# Side-chain replacements in a nanobody against a response regulatory domain

The target was a response regulatory domain-containing protein from unclassified Candidatus Aminicenantes.

Target sequence: MWPRTTFQPEKQVASSLSGKGWKILVVEDEAIIAMDIQSILNKIGFAQAEVVHTGEESIQKVASGRPHLVLMDIKLKGKLDGIQAAQEIFHQYNVPVIYITAFGDEGTLKRANGTARYGFITKPFEETDLQSTIQNALHKAYI

Starting nanobody (VHH), numbered sequentially along the chain: QVQLQESGGGLVQAGGSLRLSCAASGNTSGILVRGWYRQAPGKEREFVAAINTGGTTPYADSVKGRFTISRDNAKNTVYLQMNSLKPEDTAVYYCASRGLAYWGQGTQVTVSS

Computed backbone of the complex, before any changes:
Amino acid sequence: MWPRTTFQPEKQVASSLSGKGWKILVVEDEAIIAMDIQSILNKIGFAQAEVVHTGEESIQKVASGRPHLVLMDIKLKGKLDGIQAAQEIFHQYNVPVIYITAFGDEGTLKRANGTARYGFITKPFEETDLQSTIQNALHKAYI
Amino acid sequence: QVQLQESGGGLVQAGGSLRLSCAASGNTSGILVRGWYRQAPGKEREFVAAINTGGTTPYADSVKGRFTISRDNAKNTVYLQMNSLKPEDTAVYYCASRGLAYWGQGTQVTVSS
């Protein structure tokens, strides 16, 4: 048991990035999961996130909507998986991506080749994990 | 640490109605979304309806206008009112929650022609 849960400076900095003004795109093809993510984001202070359901749609929405952050499910229906879509988004638009992965699939992130540097979240996720991962990614990308 | 229990399934004639219930027990304080999926024999599980704490209720196109999801927070229960039932609605209906981490055991709905 480790007594070092001393992320108070990081938590304090992260709380200064409250959700107002940030545009988040969610890429998820499971309706309940997408709705759960939107509900959590709303509860922690972010505006209603837009949702798309495929990697192809995500690239189009990033081009037109210019979100500050994308939450990307690795496994998506369609021709592009989430890693392929995220690589395109990052390379073309320099928008940070946080991956959403299933338990046991974290090793698949090896294919991400640097686009995982803003973090990942394992399903099922807790509100605090989603909040801290997003805040750290926004801080790293824009602060 | 959350248990979901469905009830209310059964056999009904086409055009009839059923009301399914999904009671939640255990540590339910973090549950923001509950919903229903169904699975017919030999088919993939498909989304039916969901409800969040704000009252937003998306439906699958195949059930829109016929099914209504609702909740009773005092009972930690979500309901699916199914009207104008068709043989194509025959399936095992599952309650699901918390990013699909929690599922019930399912309740059989059979709609005879």
């Amino acid at each position: 048991m480790w007594p070092r849960t001393t992320f108070q400076p990081e938590k304090q900095v992260a709380s200064s990035l409250s959700g107002k003004g940030w545009k988040i795109l969610v890429v998820e093809d499971e309706a309940i999961i997408a709705m759960d993510i939107q509900s959590i984001l709303n509860k922690i202070g972010f505006a209603q996130a837009e949702v798309v359901h495929t990697g192809e749609e995500s690239i189009q929405k990033v081009a037109s909507g210019r979100p500050h952050l994308v939450l990307m499910d690795i496994k998506l229906k369609g021709k592009l998986d989430g890693i392929q879509a995220a690589q395109e988004i990052f390379h073309q638009y320099n928008v940070p991506v946080i991956y959403i992965t299933a338990f046991g699939d974290e090793g698949t992130l090896k294919r991400a080749n640097g686009t995982a540097r803003y973090g990942f979240i394992t399903k099922p996720f807790e509100e605090t994990d989603l909040q801290s991962t997003i805040q750290n990614a926004l801080h790293k990308a824009y602060i | 640490q959350v248990q979901l229990q469905e009830s209310g399934g059964g056999l009904v004639q086409a055009g009839g109605s059923l009301r399914l219930s999904c009671a939640a027990s255990g540590n339910t304080s973090g549950i923001l979304v509950r919903g229903w999926y169904r699975q017919a024999p030999g088919k993939e599980r498909e989304f039916v309806a969901a409800i969040n704490t704000g009252g937003t209720t998306p439906y699958a196109d195949s059930v829109k206008g016929r099914f209504t999801i609702s909740r009773d927070n005092a009972k930690n229960t979500v309901y699916l009112q199914m009207n104008s039932l068709k043989p194509e609605d025959t399936a095992v209906y599952y309650c699901a929650s918390r990013g699909l981490a929690y599922w019930g055991q399912g309740t059989q709905v059979t709609v005879s022609s």

All structures and binding changes here came from computed models of the interface, and none was measured.

## 1. Positions 34 and 58

The first mutant had methionine in place of Arg34 in CDR1 and glycine in place of Pro58 in CDR2. Arg34 had made no consistent target contact, while Pro58 had rested on target Met35.

Computed binding went up, and both replacements were kept. Met34 made no lasting contact either, and Gly58 only grazed target Met35, which now met binder Ala50 instead of Asn52 and Thr56. These contacts did not explain the gain.

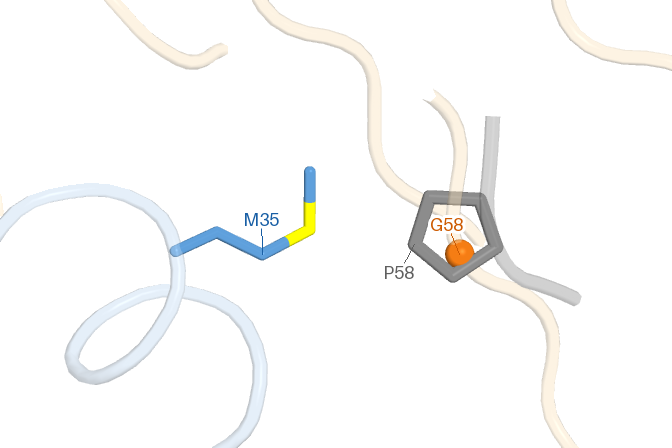
Glycine in place of Pro58 near target Met35, with the old side chain gray, the new one orange and target residues blue. These views use one predicted model apiece and draw its polar contacts as dashes; a bond that most other predictions lack is treated as absent in the text.

## 2. Positions 50 and 58

Lysine went in place of Ala50 and methionine in place of Gly58, both in CDR2. Ala50 had lain against target Ile32 and Met35, with Gly58 just reaching Met35.

The pair was predicted to be strongly deleterious and was dropped. No reliable bound arrangement emerged. A long, charged lysine probably suited this hydrophobic spot poorly, though Met58 may have contributed.

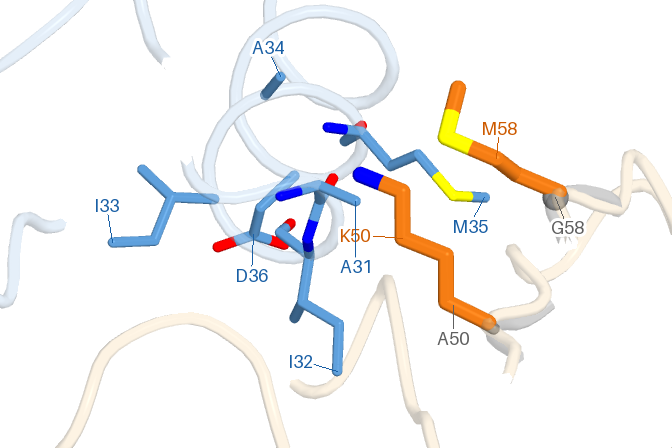
Lys50 and Met58 overlaid on the earlier pose, near target Ala31 through Asp36.

## 3. Positions 32, 51 and 98

This mutant carried tyrosine in place of Leu32 (CDR1), leucine in place of Ile51 (CDR2) and phenylalanine in place of Arg98 (CDR3). Leu32 had touched target Ser39 and Ile40, and Ile51 had brushed Met35. Arg98 had formed a salt bridge with target Glu126 and a hydrogen bond to the Phe125 backbone.

Computed binding fell sharply, so mutant 1 remained the best design so far. The model could not place the nanobody with confidence. Extra bulk at 32 and lost polar bonds at 98 were both possible causes.

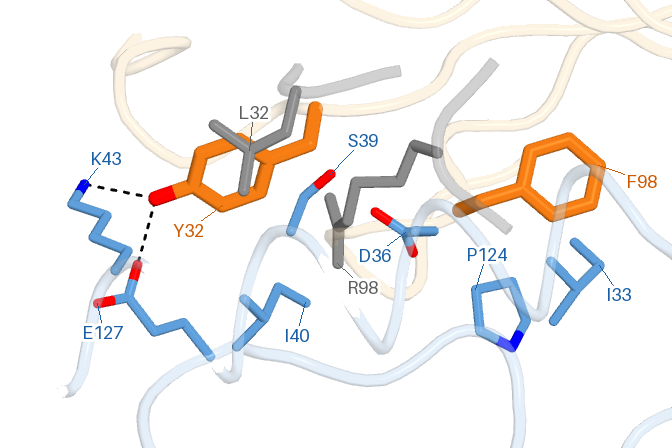
Phe98 and Tyr32, with target residues including Ser39, Ile40 and Pro124.

## 4. Positions 33 and 100

Tyrosine was put in place of Val33 in CDR1, and phenylalanine in place of Leu100 in CDR3. Val33 had contacted target Met35 and Asp36; Leu100 had contacted Glu30, Ile32 and Ile33.

The prediction was strongly deleterious, and neither was retained. Again there was no dependable pose. Both positions faced the same target helix, where aromatic rings may have been too bulky.

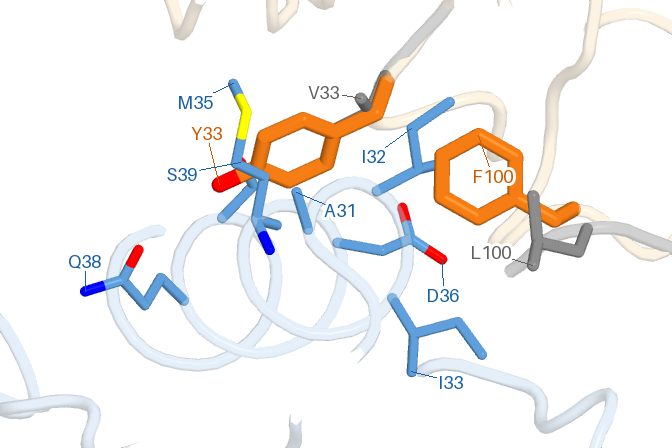
Tyr33 and Phe100 laid onto the earlier pose, beside target Ile32, Ile33, Met35 and Asp36.

## 5. Positions 58 and 100

Next came asparagine in place of Gly58 and glutamine in place of Leu100. The glycine had scarcely reached target Met35, while the leucine had covered Glu30, Ile32 and Ile33.

Together they were predicted to be beneficial, giving a new best design so far. Asn58 settled against target Met35. Gln100 kept the leucine's partners and added a hydrogen bond to target Glu30, as an amide can. Binder Val33 gained contact with target Ile32, while Phe47 and Ala50 lost it. Either replacement could have supplied the gain.

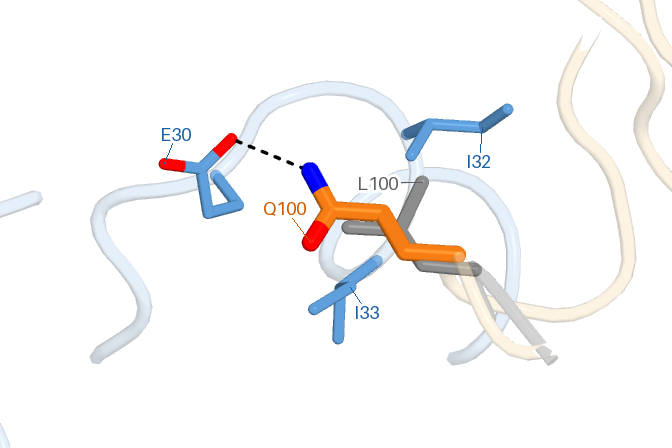
Glutamine in place of Leu100, with target Glu30, Ile32 and Ile33.

## 6. Positions 30, 99 and 100

This mutant had arginine in place of Gly30 in CDR1, with phenylalanine in place of Gly99 and leucine in place of Gln100 in CDR3. Gly30 had lacked a stable contact, Gly99 had skimmed target Ile32, Ile33 and Asp36, and Gln100 had hydrogen-bonded to Glu30.

Computed binding rose, and all three were carried forward. Arg30 formed a salt bridge with target Glu126. Phe99 lay between the target's helix (Ile33, Asp36, Ile37, Ile40) and loop (Lys123, Pro124, Phe125), and its backbone hydrogen-bonded to Asp36. Leu100 kept the packing without the hydrogen bond. Filling that largely hydrophobic groove plausibly helped, although the ring's effect was not isolated.

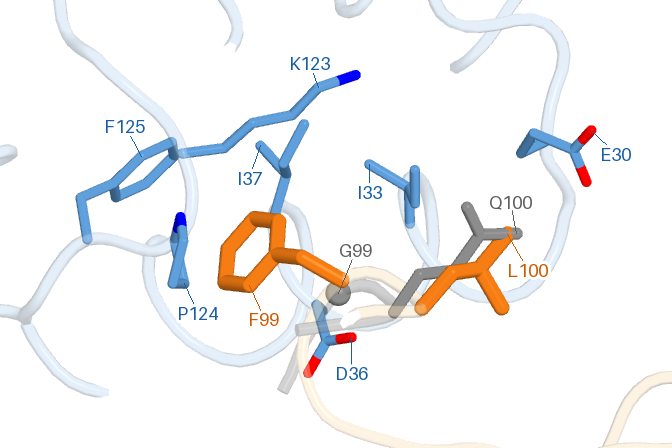
Phe99 and Leu100, with target Glu30, Ile33, Asp36, Ile37 and Lys123 through Phe125.

## 7. Positions 33 and 98

Tyrosine went in place of both Val33 and Arg98. The valine had touched target Ile32, Met35 and Asp36, and the arginine had lain on Pro124 while pairing with Glu126.

Computed binding went down, and mutant 6 stayed the best design so far. Tyr33 lost target Ile32 but made a backbone hydrogen bond to Asp36; Tyr98 kept Pro124 without the salt bridge. Binder Leu32 lost target Lys43, and Asn52 lost its hydrogen bond to target Ser39. New contacts appeared elsewhere, suggesting that the larger residue at 33 shifted the fit.

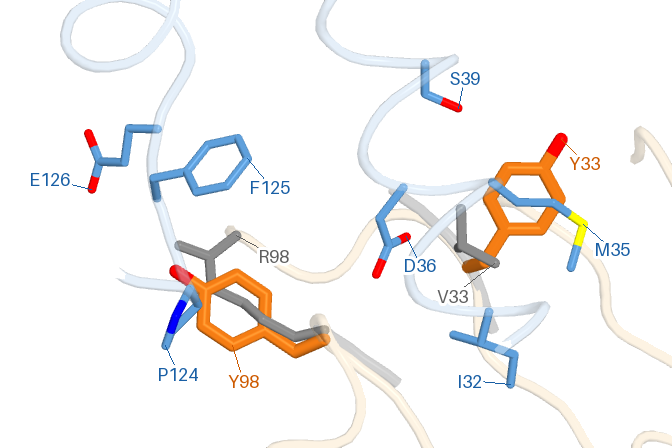
Tyr33 and Tyr98, with target Ile32, Met35, Asp36, Pro124 and Glu126.

## 8. Positions 50 and 100

The replacements were methionine in place of Ala50, which had touched target Ile32 and Met35, and phenylalanine in place of Leu100, which had touched Glu30, Ile32 and Ile33.

A large drop in computed binding ruled them out. Both new residues kept those partners, and Met50 also reached target Ala31, while binder Asn58 lost Met35. Crowding around target Ile32 was a possible cause, though the contacts alone did not show it.

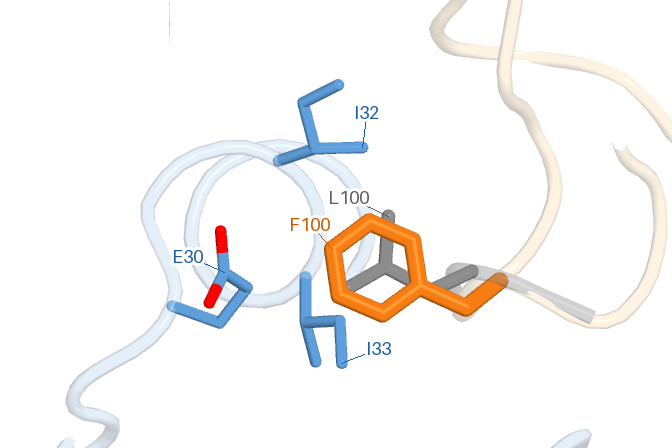
Phenylalanine in place of Leu100, beside target Glu30, Ile32 and Ile33.

## 9. Positions 96 and 99

Within CDR3, glycine went in place of Ala96 and leucine in place of Phe99. Ala96 had grazed target Ile32, and Phe99 had filled the groove between helix and loop.

This mutant was predicted to be deleterious and was set aside. Gly96 made no persistent contact, and Leu99 reached only target Asp36 and Phe125. Framework Tyr37 also lost its hydrogen bond to target Glu30. Leucine, although hydrophobic, apparently could not cover the surface that the ring had.

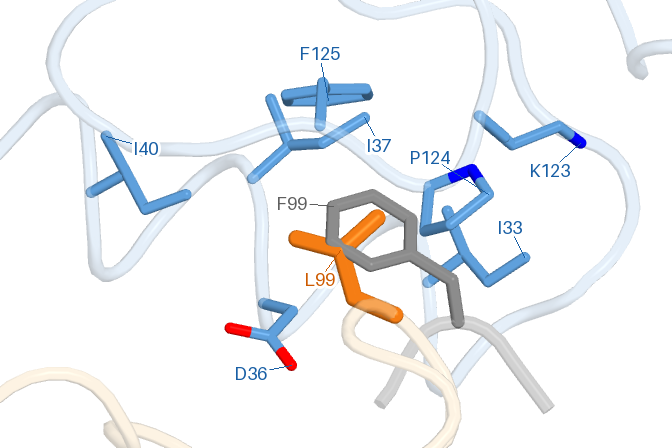
Leucine in place of Phe99, with target Ile33, Asp36, Ile37, Ile40 and Phe125.

## 10. Positions 30, 56 and 98

This mutant combined serine in place of Arg30, isoleucine in place of Thr56 (CDR2) and histidine in place of Arg98. Both arginines had formed salt bridges with target Glu126, Arg98 had also touched Pro124, and Thr56 had brushed Met35.

The combination was predicted to be neutral and was not adopted. Ser30 and Ile56 made only glancing contacts, while His98 stayed on target Pro124. Both salt bridges disappeared at little apparent cost, perhaps because water competes well for surface charges.

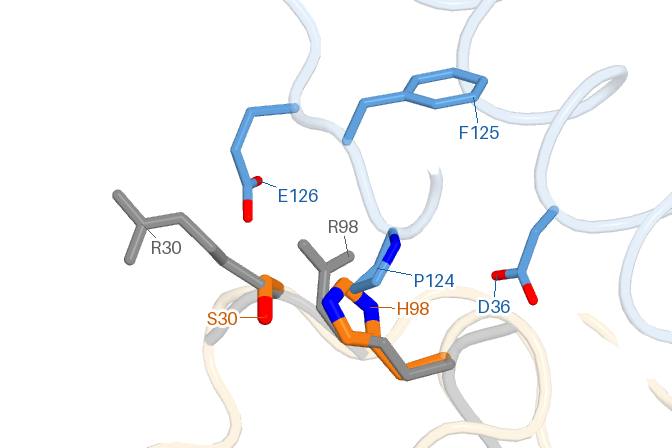
His98 and Ser30, near target Pro124, Phe125 and Glu126.

## 11. Positions 32, 57 and 99

Tryptophan was put in place of Leu32, aspartate in place of Thr57 (CDR2) and valine in place of Phe99. Leu32 had contacted target Ser39, Ile40 and Lys43, Thr57 had skimmed Met35, and Phe99 had occupied the groove.

Computed binding went down steeply, and all three were discarded. Trp32 additionally reached target Glu127, and Asp57 remained marginal. Val99 kept the backbone hydrogen bond but lost target Ile37, Ile40, Pro124 and Phe125. An underfilled groove probably contributed, perhaps along with the bulky tryptophan or the new charge.

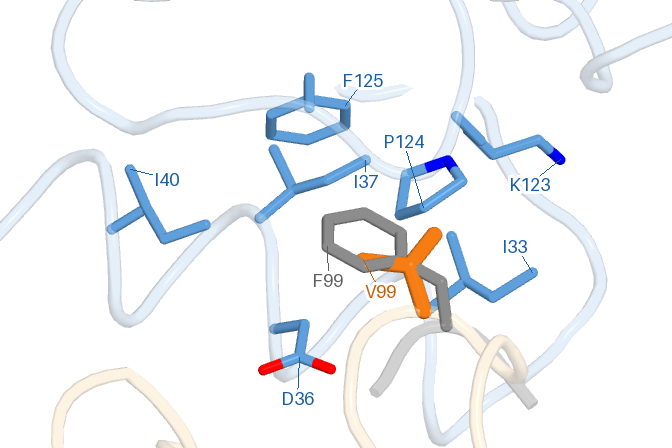
Valine in place of Phe99, with target Ile33, Asp36, Ile37, Ile40 and Lys123 through Phe125.

## 12. Positions 33 and 100

Isoleucine went in place of both Val33 and Leu100. The valine had rested on target Ile32, Met35 and Asp36, and the leucine on Glu30, Ile32 and Ile33.

These conservative replacements were predicted to be strongly deleterious and were not kept. Both isoleucines retained the old partners, though binder Leu32 lost target Lys43 and Asn52 lost its bond to target Ser39. That hardly accounted for so large a fall; an added carbon or altered branching may have disturbed a close fit.

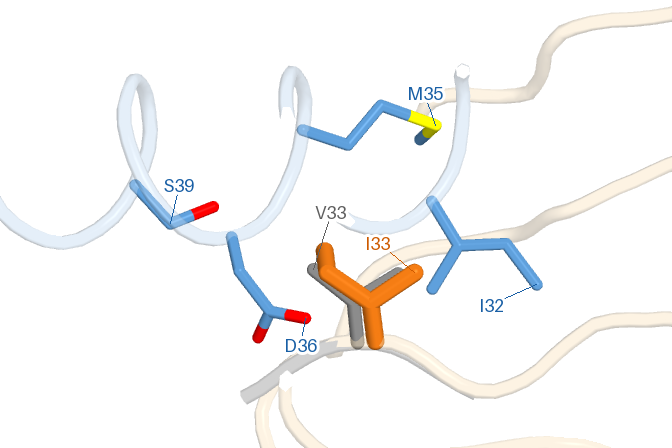
Isoleucine in place of Val33, beside target Ile32, Met35, Asp36 and Ser39.

## 13. Positions 50, 57 and 100

This mutant had tryptophan in place of both Ala50 and Leu100, plus leucine in place of Thr57. Ala50 and Leu100 had both touched target Ile32, while Thr57 had lightly met Met35.

Computed binding dropped far below that of mutant 6, which was retained. No trustworthy complex was found. There was probably too little room for such large rings around target Ile32.

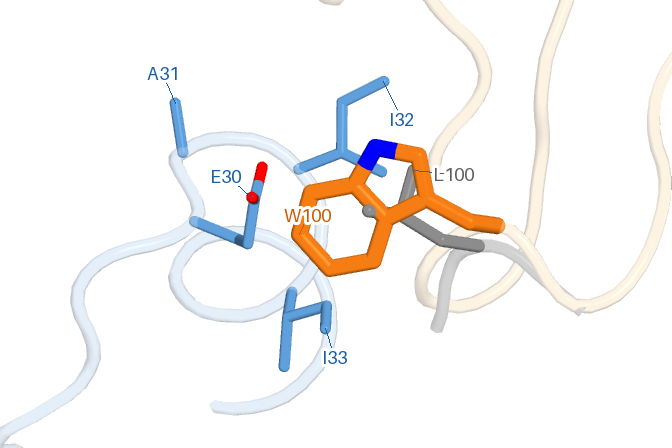
Trp100 superimposed on the earlier pose, near target Glu30 through Ile33.

## 14. Positions 50 and 96

Phenylalanine went in place of Ala50 and methionine in place of Ala96. The former alanine had contacted target Ile32 and Met35, and the latter had just reached Ile32.

The model predicted a strongly deleterious effect, so neither was kept. The pose was again uncertain. Like every mutant that enlarged position 50, this one suggested limited space there, although another replacement always came with it.

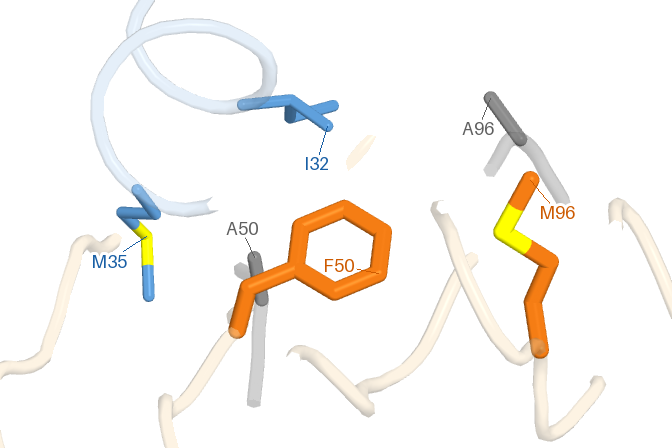
Phe50 and Met96, with target Ile32 and Met35.

## 15. Positions 56 and 99

Valine was put in place of Thr56, at the edge of target Met35, and glycine in place of Phe99, which had spanned the groove.

Computed binding declined, and mutant 6 stood. Val56 remained peripheral, and Gly99 only brushed target Ile32, Ile33 and Asp36. Since position 56 had changed little, this was the clearest sign that the ring at 99 mattered.

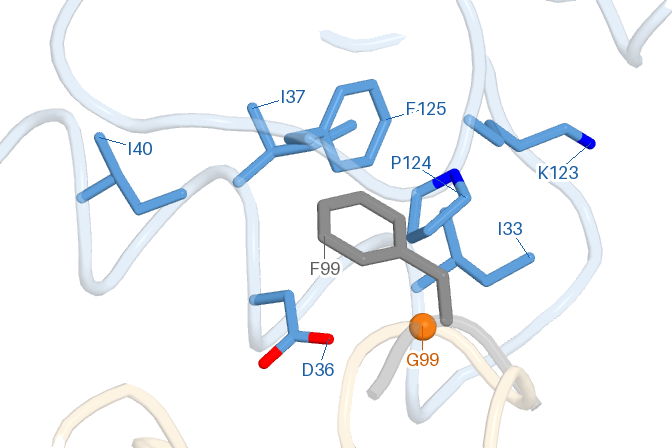
Glycine in place of Phe99, with target Ile33, Asp36, Ile37, Ile40 and Lys123 through Phe125.

## 16. Positions 99 and 100

Here tyrosine went in place of Phe99 and alanine in place of Leu100. Phe99 had bridged the target's helix and loop, while Leu100 had covered Glu30, Ile32 and Ile33.

The pair was predicted to be highly deleterious and was rejected. Tyr99 gained a hydrogen bond to the backbone of target Phe125 but lost Ile37 and Lys123. Ala100 touched only target Ile33. Lost packing at 100 was a likely cause, though the tyrosine hydroxyl may also have fitted poorly.

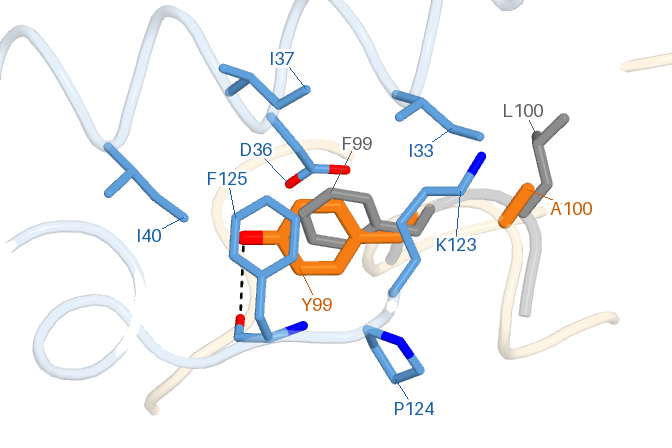
Tyr99 and Ala100, with target Ile33, Asp36, Ile37, Ile40 and Lys123 through Phe125.

## 17. Positions 56 and 98

Phenylalanine went in place of Thr56, which had grazed target Met35, and tyrosine in place of Arg98, which had touched Pro124 and paired with Glu126.

Computed binding was essentially unchanged, and the mutant was not adopted. Phe56 lay against target Met35, while Tyr98 kept Pro124 and hydrogen-bonded to Glu126. This apparent tolerance of Tyr98 pointed to Tyr33 as the likelier problem in mutant 7.

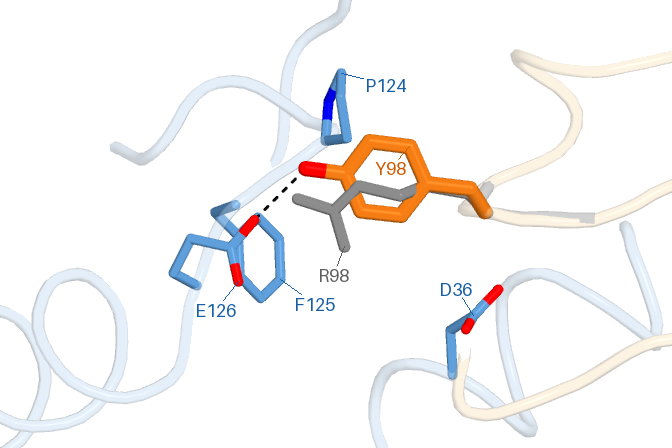
Tyrosine in place of Arg98, with target Asp36, Pro124, Phe125 and Glu126.

## What the target wants from a binder

The best design overall was mutant 6, which differed from the start by Arg30, Met34, Asn58 and Phe99. Its computed binding was far higher than the starting nanobody's, and its interface was predicted with confidence.

Final sequence: QVQLQESGGGLVQAGGSLRLSCAASGNTSRILVMGWYRQAPGKEREFVAAINTGGTTNYADSVKGRFTISRDNAKNTVYLQMNSLKPEDTAVYYCASRFLAYWGQGTQVTVSS

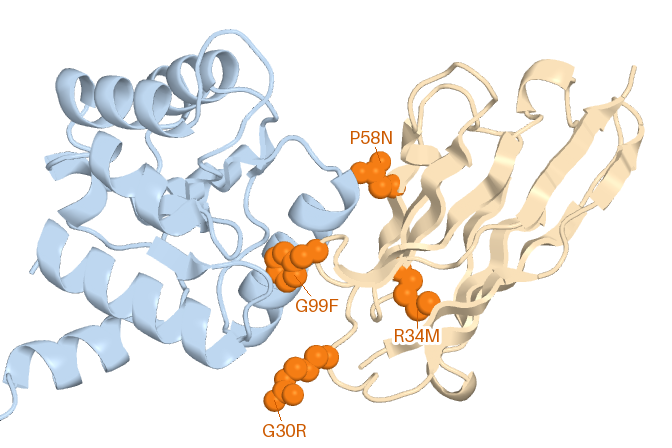
The final complex, with the target pale blue, the binder pale orange and side chains that differ from the start as orange spheres.

The predictions favored phenylalanine at binder position 99, filling the groove between the target's helix and its Lys123 to Phe125 loop. Around target Ile32, Ile33 and Met35 they favored modest side chains: Val33, Ala50 and Leu100, with glutamine also workable at 100. Binder Leu32 covered target Ser39, Ile40 and Lys43, Asn58 met Met35, and framework Phe47 covered Ala31 and Ile32.

Polar contacts surrounded this core, with binder Tyr37 and Arg45 engaging target Glu30, and Asn52 bonding to target Ser39. The salt bridges from binder Arg30 and Arg98 to target Glu126 appeared dispensable, and position 56 accepted varied side chains.

The predictions argued against shrinking binder position 99, enlarging 32, 33 or 50, and putting aromatic residues, isoleucine or alanine at 100. Because replacements always came in groups, these preferences remained inferences.